Designing a minibinder against a DUF2524 family protein

The starting design is a helical minibinder of 93 residues, modelled against a DUF2524 family protein from Bacillaceae.

Target sequence: MMAIYKQMDAMLSKVEETIAMARSEWEEGQKLEYYDQEEYSLLQQRINEVEDELSHLLRSTTPQQRVELERAQARLRQMQNAMILGQ

Starting design: SELAEEAIEEFGEIIKKYGKLLDEAEEEEDEEKEKELVDEAKSELKKLLKKVKDDKEAVKELLEYAKKTKSKTKNWGLRFVILSFMKDLQSLL

This is the structural model for those sequences.
Amino acid sequence: MMAIYKQMDAMLSKVEETIAMARSEWEEGQKLEYYDQEEYSLLQQRINEVEDELSHLLRSTTPQQRVELERAQARLRQMQNAMILGQ
Amino acid sequence: SELAEEAIEEFGEIIKKYGKLLDEAEEEEDEEKEKELVDEAKSELKKLLKKVKDDKEAVKELLEYAKKTKSKTKNWGLRFVILSFMKDLQSLL
């Protein structure tokens, strides 16, 4: 089914892509010992946008459907916190 | 090199095509279409990867071009596609 399951799959993919981009920037910054502040700001803005979209989708889900979305939300917040602390 | 120039041209055409499609999908807020387009673009770039995999100088030149392209790219789906391709190129070096 149907629209909601496809929406959830697309949302989870977007979260994973966002985390992958943030993690890659973190790893590159560690390797080069240099962090691109503009890129970090853009990634944080993107993470905020994705989190807002995820929160909106959560309102449309049953408790059973929420588990994966809430887990994704936690991972996104952990990545955001890691970026703030790693500055 | 001639292989690097051909690969850079092909990369540019793929990015131009999918950049337009991804921008349109983003304006329509069609997240399912965005995911499909990202997967398609990655598949096309994997084919390009195979063409250059045995020529390290071509890989280096294409990687530098991809880095410049990513820095000019605003669409997040396309940035992810380029990043994924850059990682694949780096793995060949």

The binder sits against the target's helices. From its helix 4, Trp76 packs on target Met21, Leu42, Leu43 and Arg46, Phe80 on target Glu17 and Ala20, and Leu83 on target Met21 and Ser24. Binder Lys70 and Arg79 both form salt bridges with target Glu39. From helix 2, Glu31 pairs with target Lys14 but lies near target Glu53, Glu32 rests on target Lys6, and Lys35 pairs with target Asp9.

All structures and binding outcomes here come from computation rather than measurement. Each candidate is compared with the parent sequence, meaning the best design up to that point.

1. In the V38A/K70R/L83K candidate, predicted recognition of the target is poorer than in the parent sequence. No reliable pose emerges. Binder Val38 only grazes target Glu17 in the parent, whereas Lys70 holds a salt bridge and Leu83 covers target Met21. A charge beside that methionine may be costly, but the substitutions cannot be judged separately.

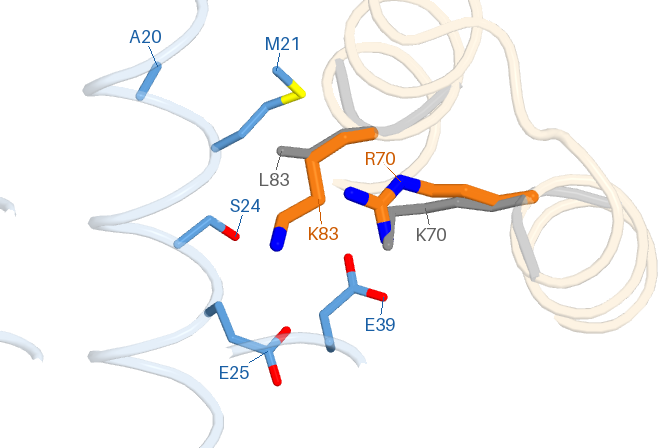
L83K and K70R are overlaid on the parent's pose near target Met21, Ser24 and Glu39, with old side chains gray, new ones orange and target residues blue. Here and below, any dashes link polar atoms that lie close in one sampled model; the discussion ignores those that don't recur across predictions.

2. With K70F, computed recognition is poorer. An aromatic ring cannot reproduce the lysine's salt bridge to target Glu39, which probably explains why no dependable pose is found.

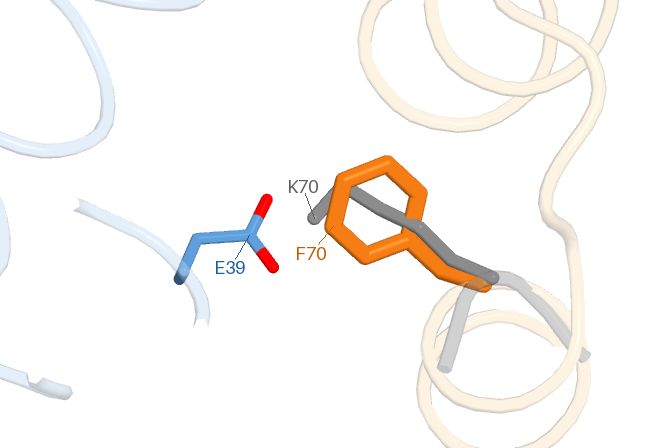
K70F is overlaid on the parent's pose near target Glu39.

3. E31Q is predicted to strengthen binding. The neutral amide gives up the salt bridge to target Lys14 but still packs against it, and a hydrogen bond replaces the like-charge approach to target Glu53. That trade appears favorable in this setting, and the candidate becomes the parent sequence.

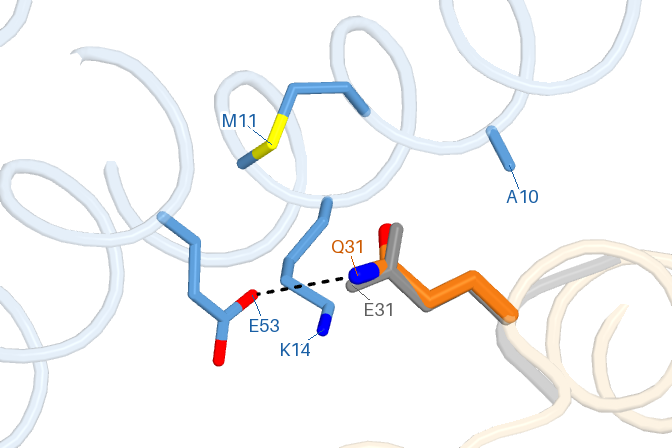
E31Q is shown with target Lys14 and Glu53.

4. With E32Y/V38P/R79K in place, the binder is expected to underperform the parent sequence by a wide margin. It has no convincing pose. The substitutions alter the side chains meeting target Lys6 and Glu39 and put a proline into helix 2, which could distort it. Their individual effects are unresolved.

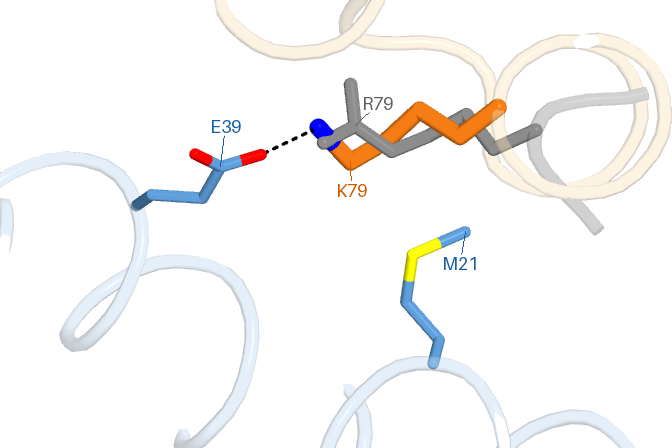
R79K is shown with target Met21 and Glu39.

5. Against the parent sequence, K35P is predicted to make a better binder. The salt bridge to target Asp9 goes, and the proline ring packs on target Ala10 and Ser13. Elsewhere, binder Lys87 gains a hydrogen bond to target Ser24, while Gln31 leaves target Lys14. Proline usually strains a helix, and these mixed changes do not clearly explain the gain. K35P is carried forward.

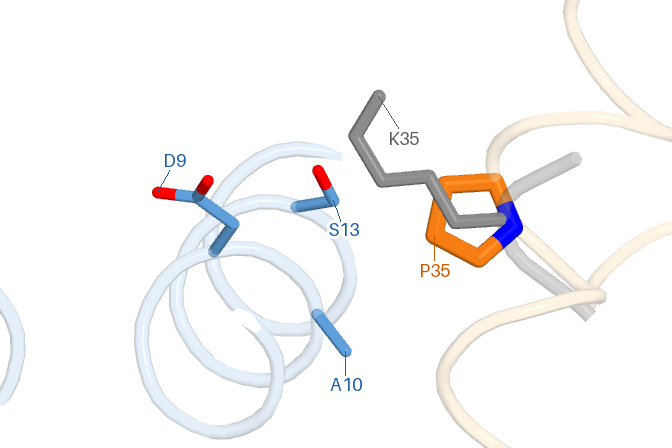
K35P is shown with target Asp9, Ala10 and Ser13.

6. R79K renders the binder less potent in the model. Lysine keeps the salt bridge to target Glu39 and touches target Met21, but the pose shifts. Binder Lys70 trades target Glu39 for Glu25, binder Lys67 pairs with target Glu28, and helix 2 loses packing on target Lys6 and Ser13. Charge alone seems insufficient, so arginine's reach and broad guanidinium group may matter.

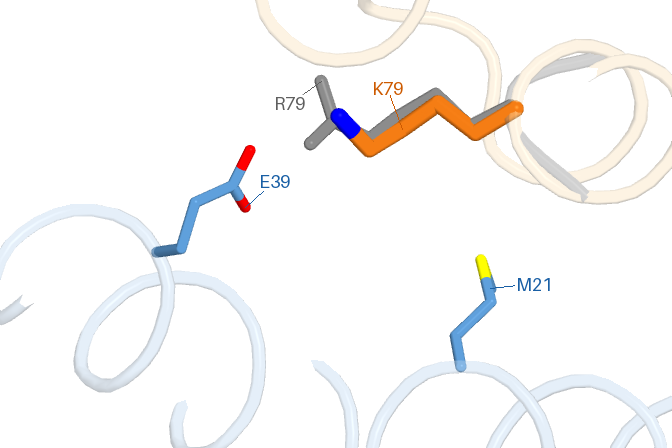
R79K is shown beside target Met21 and Glu39.

7. In the L83F candidate, predicted recognition improves over the parent sequence. The ring keeps leucine's contacts with target Met21 and Ser24 and takes over target Ala20 from binder Phe80. A broader nonpolar face probably covers this patch better. The substitution is retained.

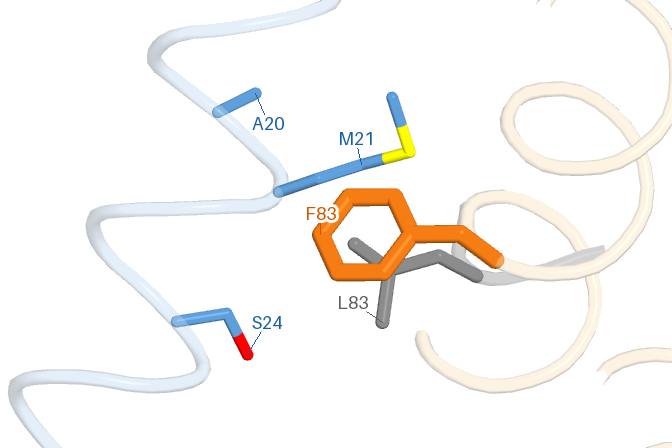
L83F is shown with target Ala20, Met21 and Ser24.

8. With Q31M, computed recognition is essentially intact. Binder Gln31 by now only brushes target Ala10. Methionine packs against that residue, but the added contact seems worth little, and the parent stays.

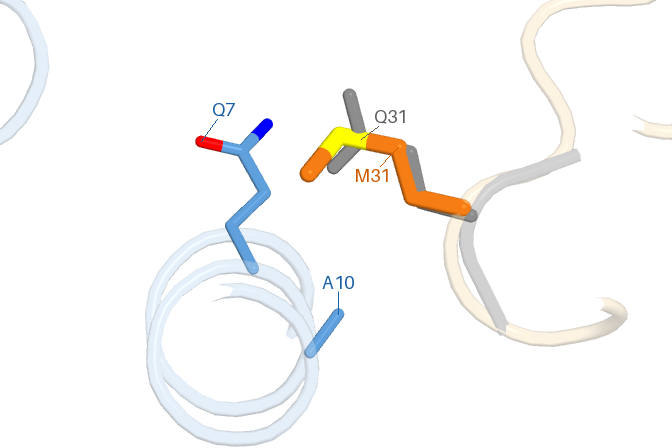
Q31M is shown with target Gln7 and Ala10.

9. E32W/W76P/R79Y is predicted to weaken binding greatly. No reliable pose remains. Salt bridges to target Lys6 and Glu39 become impossible from these positions, and proline replaces the large ring lying on target Met21, Leu42, Leu43 and Arg46. Any of these changes could contribute.

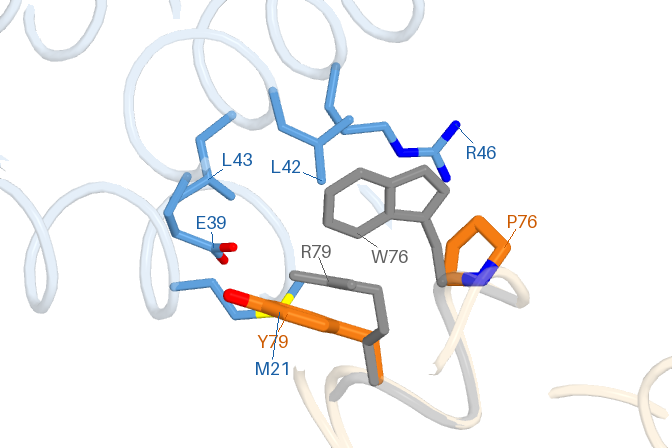
W76P and R79Y are overlaid on the parent's pose near target Met21, Glu39, Leu42, Leu43 and Arg46.

10. With E34F/V38N/F80R in place, the binder is expected to fall far short of the parent sequence. The model cannot place it with confidence. Removing binder Glu34 eliminates a like charge near target Glu17, but Phe80's ring, which packs on target Glu17 and Met21, goes too. That loss is a plausible cause, though it is not isolated here.

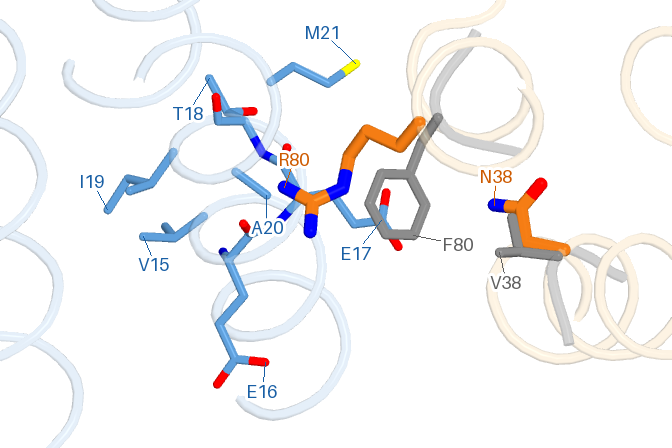
F80R and V38N are overlaid on the parent's pose near target Glu17, Ala20 and Met21.

11. Q31W is predicted to leave the binder about as good as the parent sequence. Where glutamine skims target Ala10, tryptophan reaches target Met2 and Gln7. Extra nonpolar surface again seems to add little here, and it is not kept.

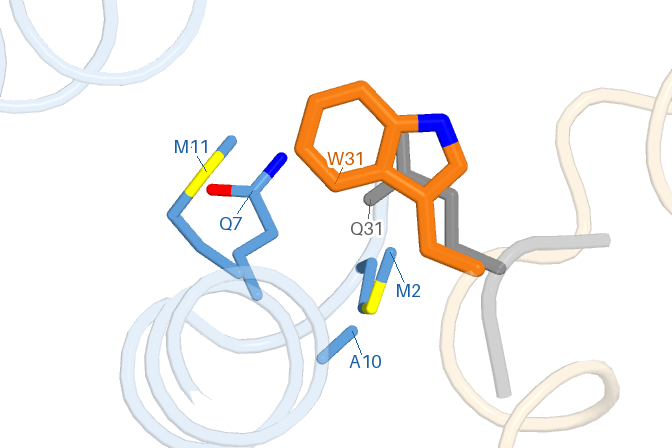
Q31W is shown with target Met2, Gln7 and Ala10.

12. R79A renders the binder far less potent in the model. Alanine cannot pair with target Glu39, and it lies against target Met21 and Arg46 in a shifted pose. Binder Glu32 leaves target Lys6, while Lys70 comes near the like charge of target Arg46. New salt bridges to target Lys14 and Glu25 do not compensate. Together with R79K, this suggests that arginine holds the binder in register.

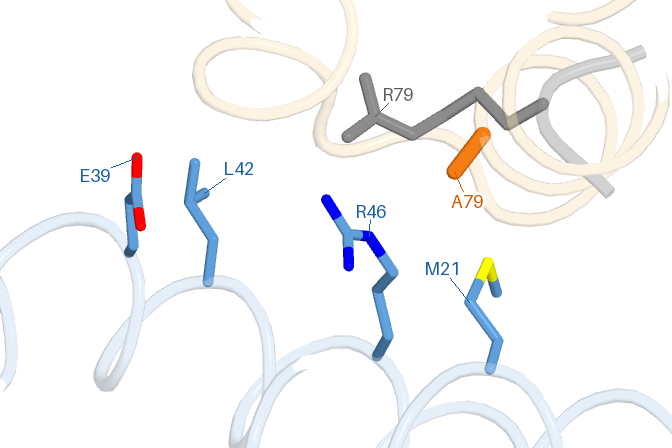
R79A is shown with target Met21, Glu39 and Arg46.

13. In the W76F candidate, predicted recognition is far poorer than in the parent sequence. No dependable pose is found. Phenylalanine is still aromatic, but is probably too small to span target Met21, Leu42, Leu43 and Arg46 as tryptophan does.

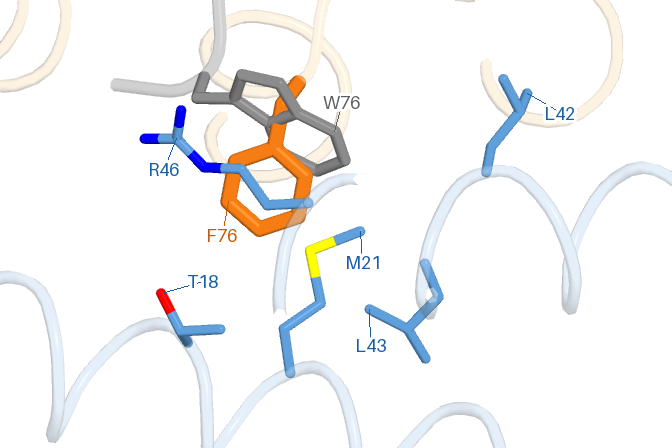
W76F is shown with target Met21, Leu42, Leu43 and Arg46.

14. With E32R, computed recognition is about the same. Reversing the charge removes the salt bridge to target Lys6 but preserves packing on it, so that charge pair appears dispensable. The parent stays.

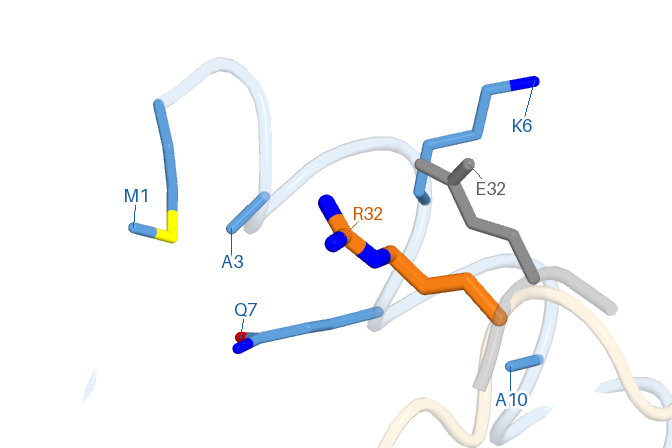
E32R is shown with target Lys6 and Gln7.

15. W76E is predicted to weaken binding severely. The binder has no credible pose. A short, charged side chain is presumably a poor cover for the methionine and leucines beneath the tryptophan, even with target Arg46 nearby as a possible partner.

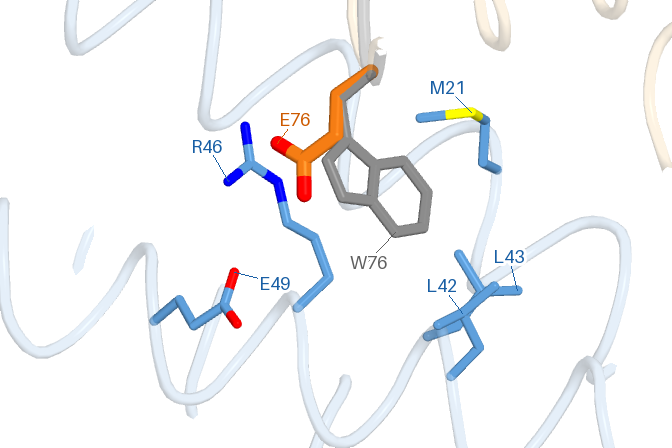
W76E is overlaid on the parent's pose near target Met21, Leu42, Leu43 and Arg46.

16. With I8K in place, the binder is expected roughly to match the parent sequence. Neither side chain at this helix 1 position makes lasting contact with the target, which fits the outcome. Isoleucine is kept.

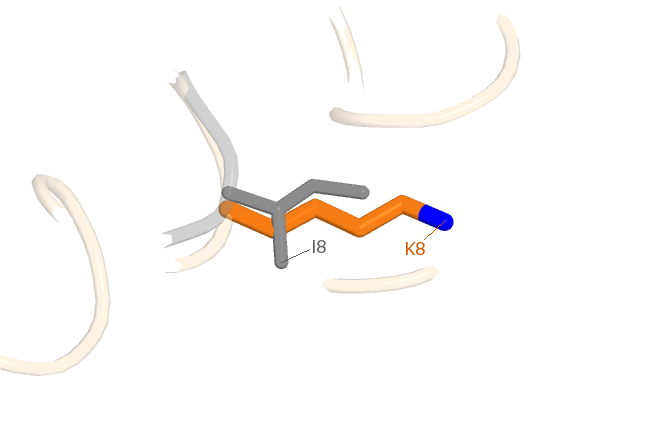
I8K is shown with no target residue close enough to draw.

17. Against the parent sequence, F80V is predicted to make a much poorer binder. Valine hardly reaches target Glu17 and Met21, where the ring packs. The pose shifts and binder Glu32 loses target Lys6, suggesting that bulk at position 80 helps seat the whole binder.

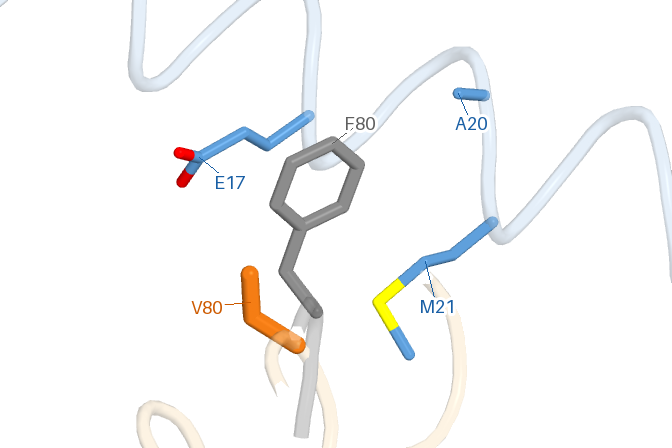
F80V is shown with target Glu17, Ala20 and Met21.

18. Q31D/P35K/F85L renders the binder more potent in the model. Asp31 forms a salt bridge with target Lys14, despite lying near target Glu53. Pro35 no longer holds a steady contact in the parent, and the returning lysine pairs with target Asp9 and packs on target Ser13. Binder Glu32 swaps its salt bridge for a hydrogen bond to the backbone of target Gln7. Position 85 makes no lasting contact either way. The new charge pairs may help, but no substitution can be credited alone, and all are carried forward.

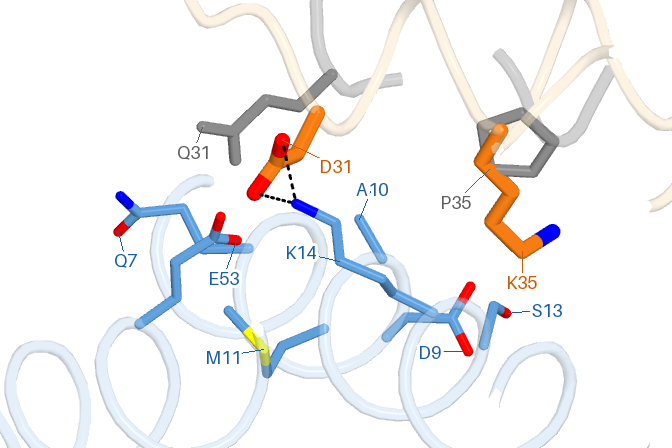
Q31D and P35K are shown with target Asp9, Ser13, Lys14 and Glu53.

19. In the E32M candidate, predicted recognition about equals that of the parent sequence. Methionine loses the hydrogen bond to target Gln7 but still packs on target Lys6. As with arginine, that packing may be enough. The parent stays.

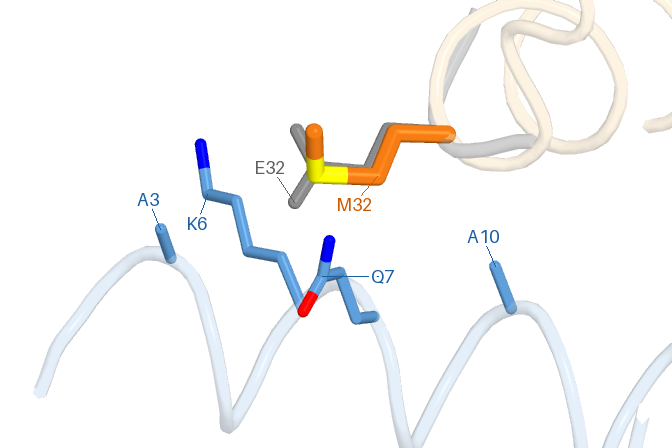
E32M is shown with target Lys6 and Gln7.

Candidate 18 is the best overall. It differs from the start by E31D/L83F/F85L, has a confidently modelled interface, and is predicted to bind far better.

Final design: SELAEEAIEEFGEIIKKYGKLLDEAEEEEDDEKEKELVDEAKSELKKLLKKVKDDKEAVKELLEYAKKTKSKTKNWGLRFVIFSLMKDLQSLL

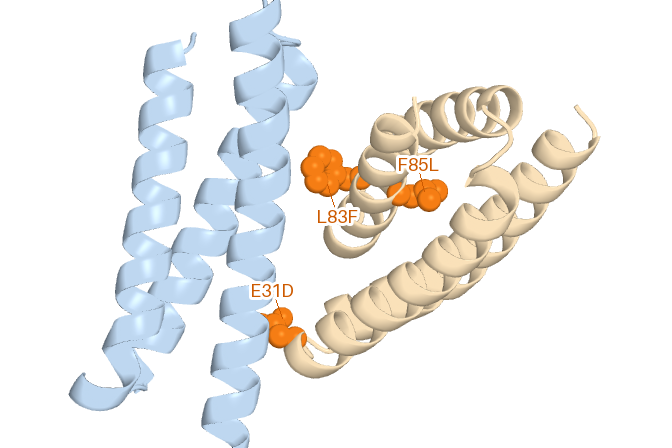
The final complex shows the target in pale blue, the binder in pale orange and side chains that differ from the start as orange spheres.

For this target, the predictions favor large aromatic side chains on binder helix 4, gathered around target Met21. These are tryptophan at 76, reaching target Leu42, Leu43 and Arg46, and phenylalanine at 80 and 83, covering target Glu17, Ala20 and Ser24. They also favor Arg79 and Lys70 paired with target Glu39.

Binder helix 2 is more tolerant. The best model pairs Asp31 with target Lys14 and Lys35 with target Asp9, but other side chains serve at both positions, and position 32 accepts long side chains of either charge or none. The changes to avoid, according to the predictions, are shrinking the rings at 76 or 80, placing an acid at 76, putting an aromatic ring at 70, and replacing Arg79, even with lysine.